The target is an Imm26 family immunity protein from Bacillota.

Target sequence: MPKRIKYNIGDVFAMDLGNNIKGYGRILKIHEPTIFIELYKIDPKSEQTLATLADTESILSIWCSKNGITKGTWSIIGNIPVNDEFKLPDFWKMDAFNPNRIILVKGEHAFEVTERENSYEVPKEKIKDAQPYGIFGEEAVIIRYKFETKKQGLV

Starting binder: MKFNFKNVKEYKKQLLILLSQGKGGFVSQSQEKLFEELHKLLKQLEKTKDPKKREELKKQIEKIVEKIEKLSKKPIPDPERFIPIASYFN

The predicted pose of the binder on its target:
């Protein structure tokens, strides 16, 4: 069996997005067996370094499976420490039974997905600072990252 | 895999994490009816105390989960219409 790669909060990792394009992310929080990651704005011209990523804005922050890291599919390239006072963002989702209903979920309650008391129906205008709700499989992370990059016109 | 079936809250969390592997995380159109049925079964489980009926629900849930996992290996056709699988675990 292949050995599982260890990881820490602040670890920066690279991802193959295809077509010789690399994505980059950083682990912000751990809730085993999941991790909360931020994904950086893509620069299609060059590979990034820790120094350039430290000044790069993120475009997506999501809970996901740790398997991309522990299987080695995503390569750890260094560590940028995370502030001890880091706070999770709020999250948003469409209601499963009425997609026109937009639900805001408070960040500290993301793993209380089965609890309704910390989620609110909101107008669409209220989610501009919220991140996608849910837990993403390692391949779904890549799919969502590419979607957000394209949606924002960044590549 | 052994789930915490006695604690429905923890069981739902374990199922959500299980189903959020690989391409999991979004609901595909081919999975919508399966997730609707899973939601109904989980609601029934929350209300059921009879051990025999709870075991029957467990078996039904496991069959639905197997079907969902089989379909999760296929591409997600439109992530812009984003409905997370977590929406069915409320």

All structures and binding effects described here, however plausible, are computed predictions and were not measured.

## Mutant 1

The first mutant was p.Gln21Leu/p.Phe26Gly/p.Phe82Asn/p.Pro84Ser, all in binder loops. Gln21 had hydrogen-bonded to target Ser65 and Asn67, while Phe26 lay against Phe136 and Ala140, Phe82 against Pro132, Phe136 and Arg144, and Pro84 against Lys93 and Tyr133.

The modelled interface was about as stable as before, so the starting design remained the current lead. Gly26 lost contact and Leu21 merely leaned on Ser65, but Asn82 hydrogen-bonded to the target backbone at Trp92 and Met94. Gains and losses may have cancelled.

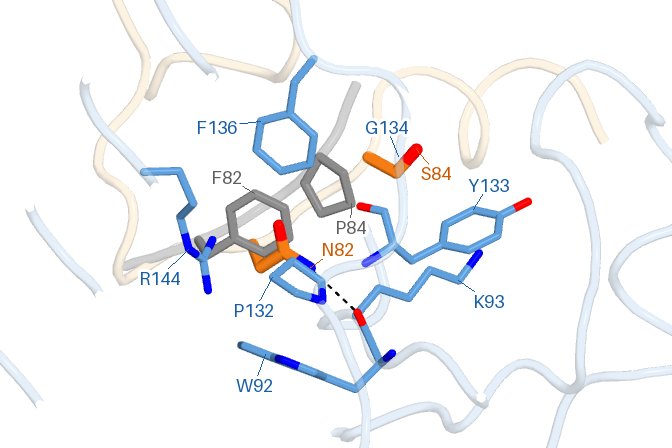
p.Phe82Asn/p.Pro84Ser near target Trp92, Lys93 and Tyr133, with old side chains gray, new ones orange and target residues blue. In every panel, a dashed line is a polar contact in that particular model; the description keeps to bonds found in a majority of the models.

## Mutant 2

In p.Leu16Ile/p.Phe89Tyr, helix 1's Leu16 had rested on target Val113 and Ile135, and helix 4's Phe89 had grazed Val113 and Thr114.

This mutant was predicted to bind far less tightly than the current lead, and no reliable complex emerged. Isoleucine branches close to the backbone and may have suited the helix poorly, though the tyrosine could also be responsible.

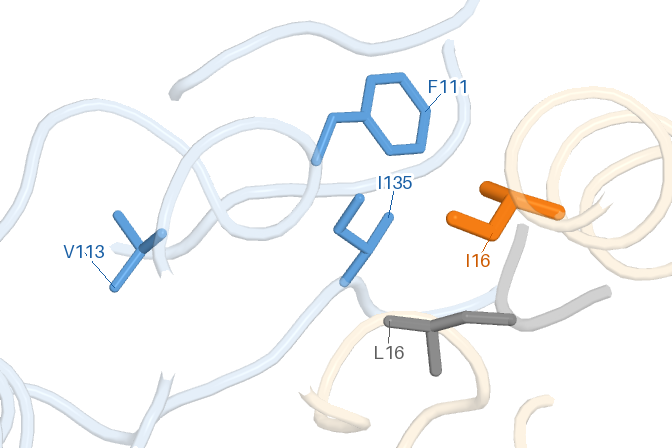
p.Leu16Ile beside target Phe111, Val113 and Ile135.

## Mutant 3

Next came p.Gly25Ala/p.Phe82Trp/p.Phe89Leu. Loop residue Gly25 had brushed target Ile135, Phe82 had covered Pro132, Phe136 and Arg144, and Phe89 was peripheral.

Predicted binding was severely impaired, with no dependable placement of the binder. Added bulk at 25 or 82 may have crowded the interface.

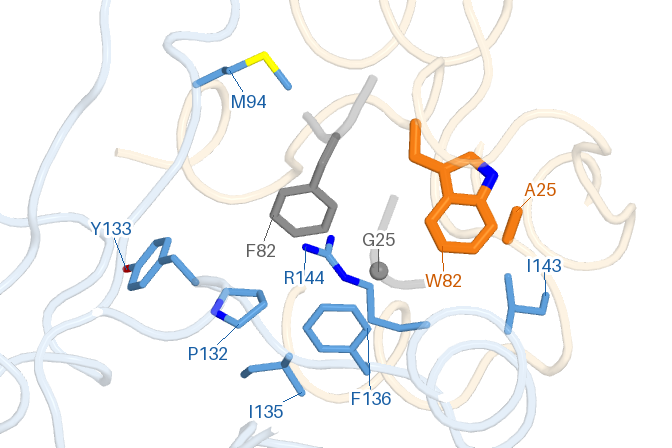
p.Phe82Trp/p.Gly25Ala, overlaid on the earlier pose, with target Pro132, Ile135, Phe136 and Arg144.

## Mutant 4

With p.Gly24Met/p.Phe26Tyr/p.Ser87Lys, the positions concerned were Gly24, backbone-bonded to target Gly137; Phe26, against Phe136 and Ala140; and helix 4's Ser87, which hydrogen-bonded to the Met94 backbone.

Computed binding fell sharply, leaving the geometry uncertain. Such a close backbone approach at 24 may leave no room for a side chain.

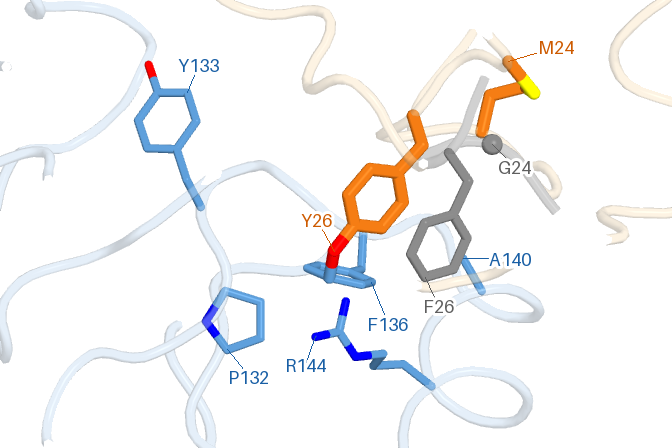
p.Phe26Tyr/p.Gly24Met near target Tyr133, Phe136 and Ala140.

## Mutant 5

In p.Lys13Glu/p.Leu16Ile/p.Glu80Asp/p.Arg81Tyr, helix 1's Lys13 had hydrogen-bonded to target His31 and touched Phe111, with Leu16 on Val113 and Ile135. In the later loop, Glu80 had met Phe147, and Arg81 had skimmed Met94 and Pro99.

In the model, the binder fell far behind the current lead and found no convincing pose. Ile16 was again present, but a charge reversal and the loop mutations confounded the comparison.

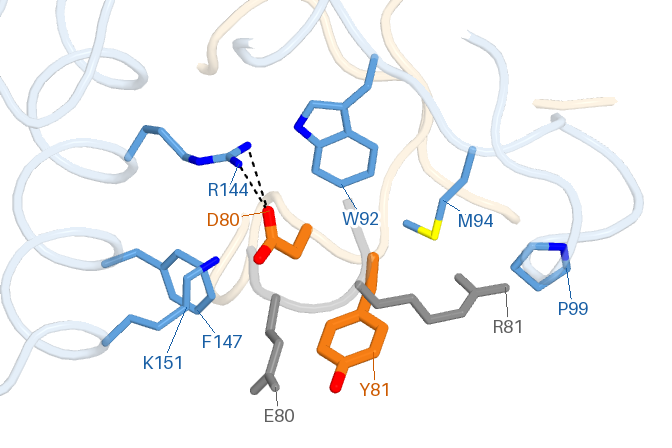
p.Glu80Asp/p.Arg81Tyr with target Met94, Pro99 and Phe147.

## Mutant 6

The pair p.Leu18Phe/p.Phe82Asn replaced Leu18, a helix 1 residue without lasting target contact, and Phe82, which lay on target Pro132, Phe136 and Arg144.

The predicted interface was much more stable, and this became the current lead. Phe18 stayed off the target, while Asn82 again hydrogen-bonded to the backbone of strand residues Trp92 and Met94. A small amide can satisfy exposed backbone groups as a phenyl ring cannot, which probably helped, although Phe18 may have contributed within the binder.

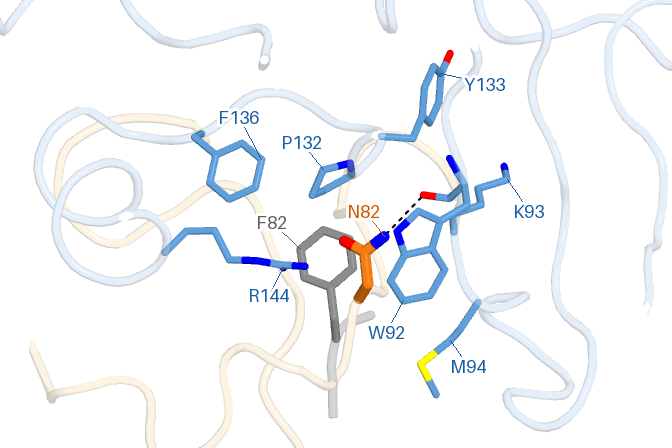
p.Phe82Asn among target Trp92, Met94, Pro132 and Phe136.

## Mutant 7

On that background came p.Asn4Lys/p.Phe26Ile/p.Ile76Gly, all in loops. Only Phe26 had steadily touched the target, now at Tyr133, Gly134 and Phe136.

This mutant was predicted to bind more tightly and took over as the current lead. Ile26 kept Phe136, Gly76 grazed Ile143, and Lys4 made no contact. Binder Lys23 also reached Ile143, and Asn82 gained a hydrogen bond to the Tyr133 backbone. Smaller side chains may have let both loops settle closer.

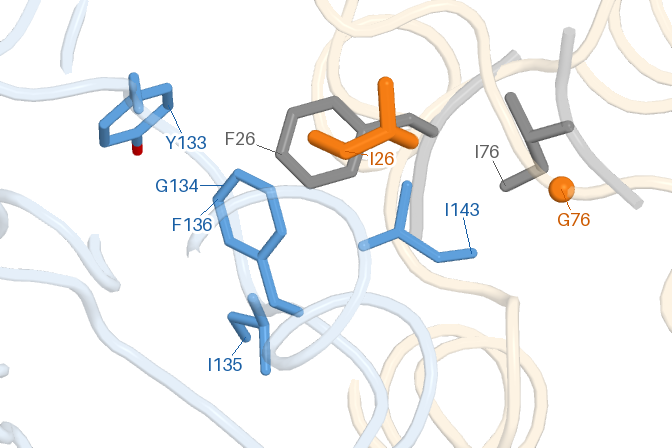
p.Phe26Ile/p.Ile76Gly with target Tyr133, Phe136 and Ile143.

## Mutant 8

In p.Gly22Arg/p.Ile26Val/p.Glu80Asp, Gly22 had hydrogen-bonded to the backbone of target Glu138, Glu139 and Ala140, at the start of a helix. Ile26 had touched Phe136, and Glu80 Phe147.

Expected binding was badly impaired, and the binder could not be placed reliably. Glycine allows tight turns, so arginine plausibly disrupted the loop capping that target helix.

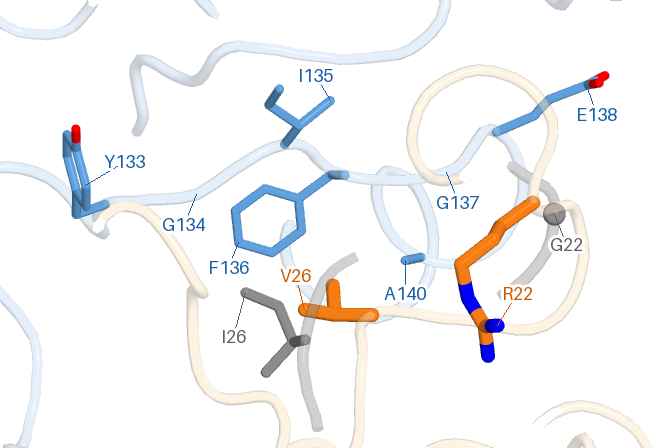
p.Gly22Arg/p.Ile26Val beside target Phe136, Glu138 and Ala140.

## Mutant 9

The mutations p.Leu16Ile/p.Pro84Gln altered Leu16, then on target Ile135, and Pro84, against Lys93 and Tyr133.

Predicted binding dropped steeply, with no trustworthy pose. Every Ile16 mutant had fared badly, though none carried it alone. Serine had been tolerated at 84 in mutant 1, so any harm from glutamine may reflect its size.

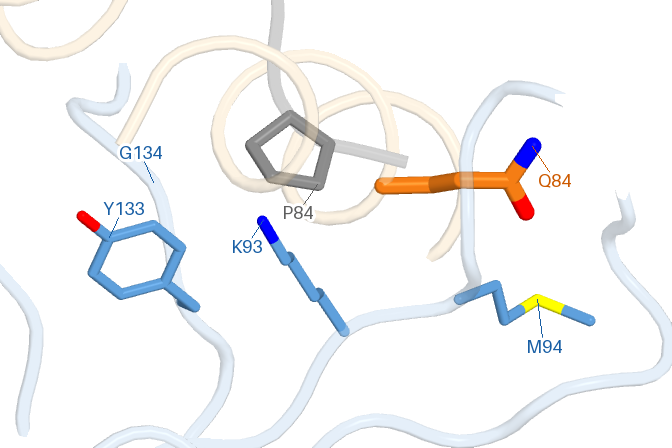
p.Pro84Gln, overlaid on the earlier pose, near target Lys93 and Tyr133.

## Mutant 10

In p.Lys9Ala/p.Gly24Ser, helix 1's Lys9 had only brushed target Val113, whereas Gly24 was backbone-bonded to Gly137.

The modelled binder performed far below the current lead and lacked a settled position. With Lys9 so marginal, the likelier explanation was that position 24 could not accommodate even serine.

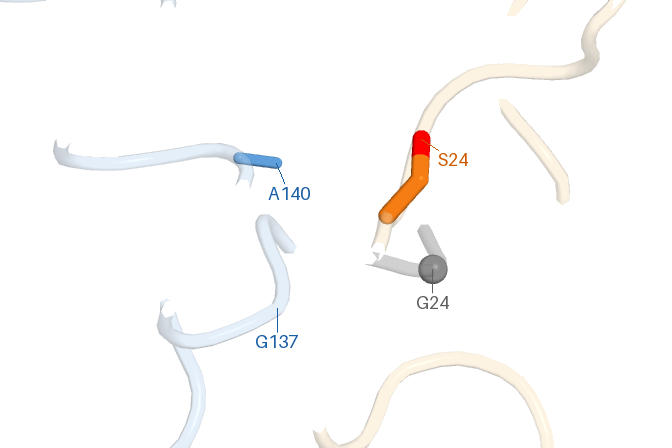
p.Gly24Ser beside target Gly137 and Ala140.

## Mutant 11

The adjacent mutations p.Glu80Leu/p.Arg81Leu replaced charged loop residues lying against target Phe147 and Met94, respectively.

The computed interface was far less stable, and its structure was unresolved. Leucine might seem suited to those hydrophobic partners, but the loop may need polar residues here to hold its shape.

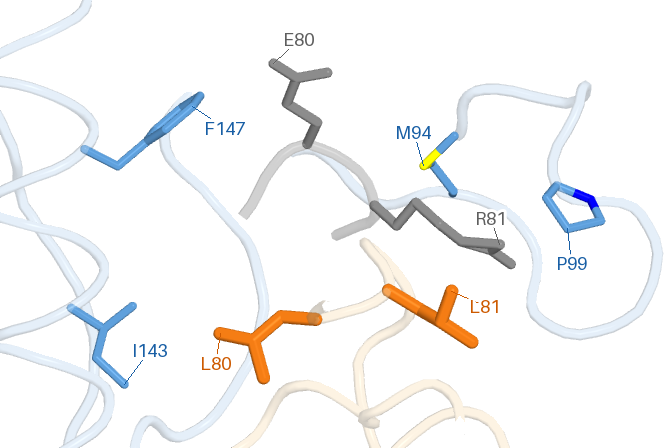
p.Glu80Leu/p.Arg81Leu, overlaid on the earlier pose, with target Met94 and Phe147.

## Mutant 12

In p.Ser20Thr/p.Gln31Met/p.Phe35Tyr/p.Pro75Glu, loop residue Ser20 had touched target Ile135 and backbone-bonded to Gly137. Phe35 in helix 2, and Gln31 and Pro75 in loops, had no persistent target contacts.

The mutant was predicted to bind more tightly and became the current lead. Thr20 kept Ile135 but lost the Gly137 bond, and the other new residues stayed clear. Binder Ile17, Ile26 and Pro77 gained contacts with target Phe111, Gly134 and Ala140, respectively, while Leu16 left Ile135 and hydrogen bonds from Gln21 and Ser87 disappeared. These exchanges did not clearly explain the gain.

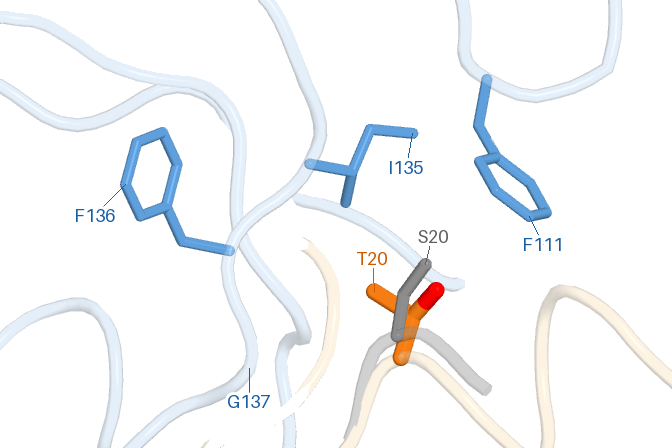
p.Ser20Thr with target Phe111, Ile135 and Gly137.

## Mutant 13

For p.Gly25Glu/p.Arg81Lys, Gly25 had lightly touched target Ile135 and Gly137, and Arg81 had rested on Met94.

Predicted binding was greatly impaired. Glu25 added no firm contact, and Lys81 only grazed Met94 and Arg144. Binder Gly22 lost a hydrogen bond to Glu138, Lys23 left Ile143, and Ile26 left Gly134, suggesting that the glycine-rich loop had been disturbed.

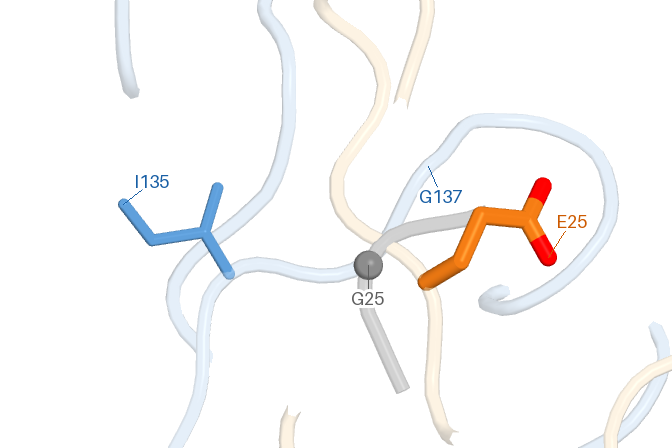
p.Gly25Glu beside target Ile135 and Gly137.

## Mutant 14

In p.Pro84Leu/p.Ser87Glu, Pro84 had nestled against target Lys93, Tyr133 and Gly134, while Ser87 now only skirted Lys93, Ala96 and Phe97.

Modelled binding fell heavily, without a credible pose. Both replacements were larger, and crowding would also fit the earlier Gln84 and Lys87 results.

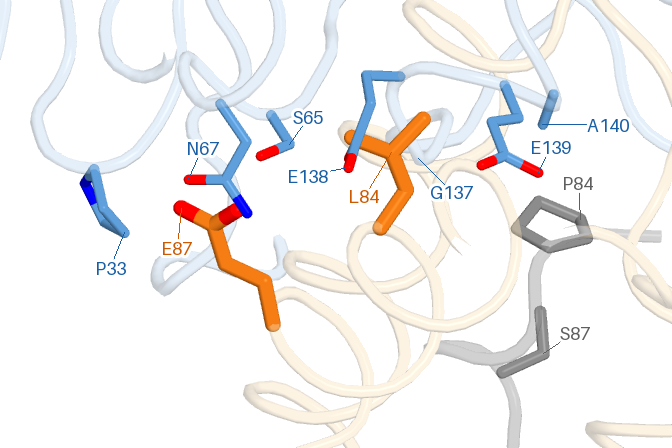
p.Pro84Leu/p.Ser87Glu, overlaid on the earlier pose, with target Pro33, Ser65, Asn67 and Glu138.

## Mutant 15

With p.Arg81Asn/p.Asn82Ser, the residues replaced were Arg81, on target Met94, and Asn82, hydrogen-bonded to the backbone of Trp92, Tyr133 and Met94.

The binder was predicted to trail the current lead by a wide margin. Both new residues made only glancing contact with Met94, and the hydrogen bonds at 82 were gone. Serine was probably too short to stand in for asparagine, though Asn81 may have shared the blame.

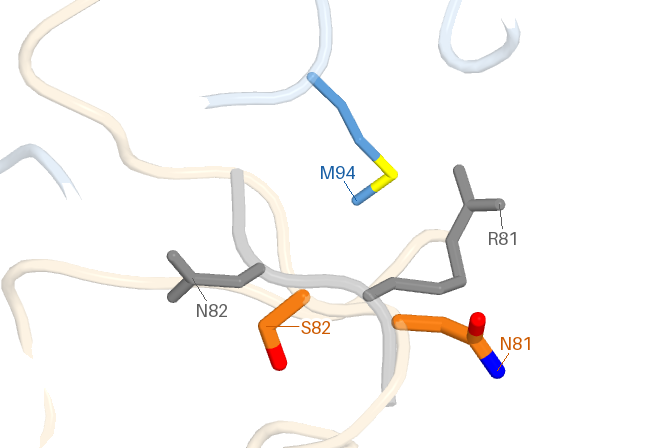
p.Asn82Ser/p.Arg81Asn near target Met94, with the old binder overlaid on the new pose.

## What the predictions favor

The best design overall was mutant 12, which also carried the mutations of mutants 6 and 7. It was predicted to bind far better than the starting design, with a confidently modelled interface.

Final binder: MKFKFKNVKEYKKQLLIFLTQGKGGIVSQSMEKLYEELHKLLKQLEKTKDPKKREELKKQIEKIVEKIEKLSKKEGPDPERNIPIASYFN

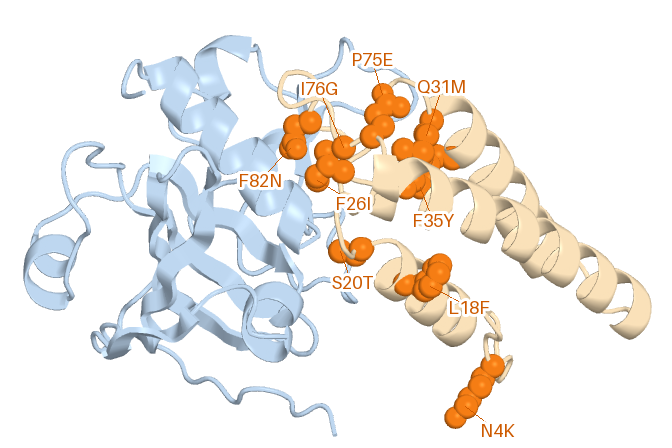
The whole final complex, with the target pale blue, the binder pale orange and side chains that differ from the start as orange spheres.

The predictions favor a binder that grips this target's backbone with two loops. The first needs glycine at 22 and 24 to pair with target Gly137 through Ala140, and probably at 25 too, flanked by Thr20 on target Ile135 and Ile26 on Phe136. The second favors asparagine at 82 for the backbone of target Trp92, Met94 and Tyr133, a compact residue at 84, and retention of Glu80 and Arg81 against Phe147 and Met94.

Nonpolar packing completes the modelled interface: binder Leu16 and Ile17 on target Phe111, Pro77 and Pro79 along the helix bearing Ile143 and Phe147, and Ile83 and Tyr88 around Ala96. The predictions argue against side chains at the loop glycines, isoleucine at 16, substitutions at 80 and 81, and bulk at 84 or 87, with the caution that none of these mutations was tested alone.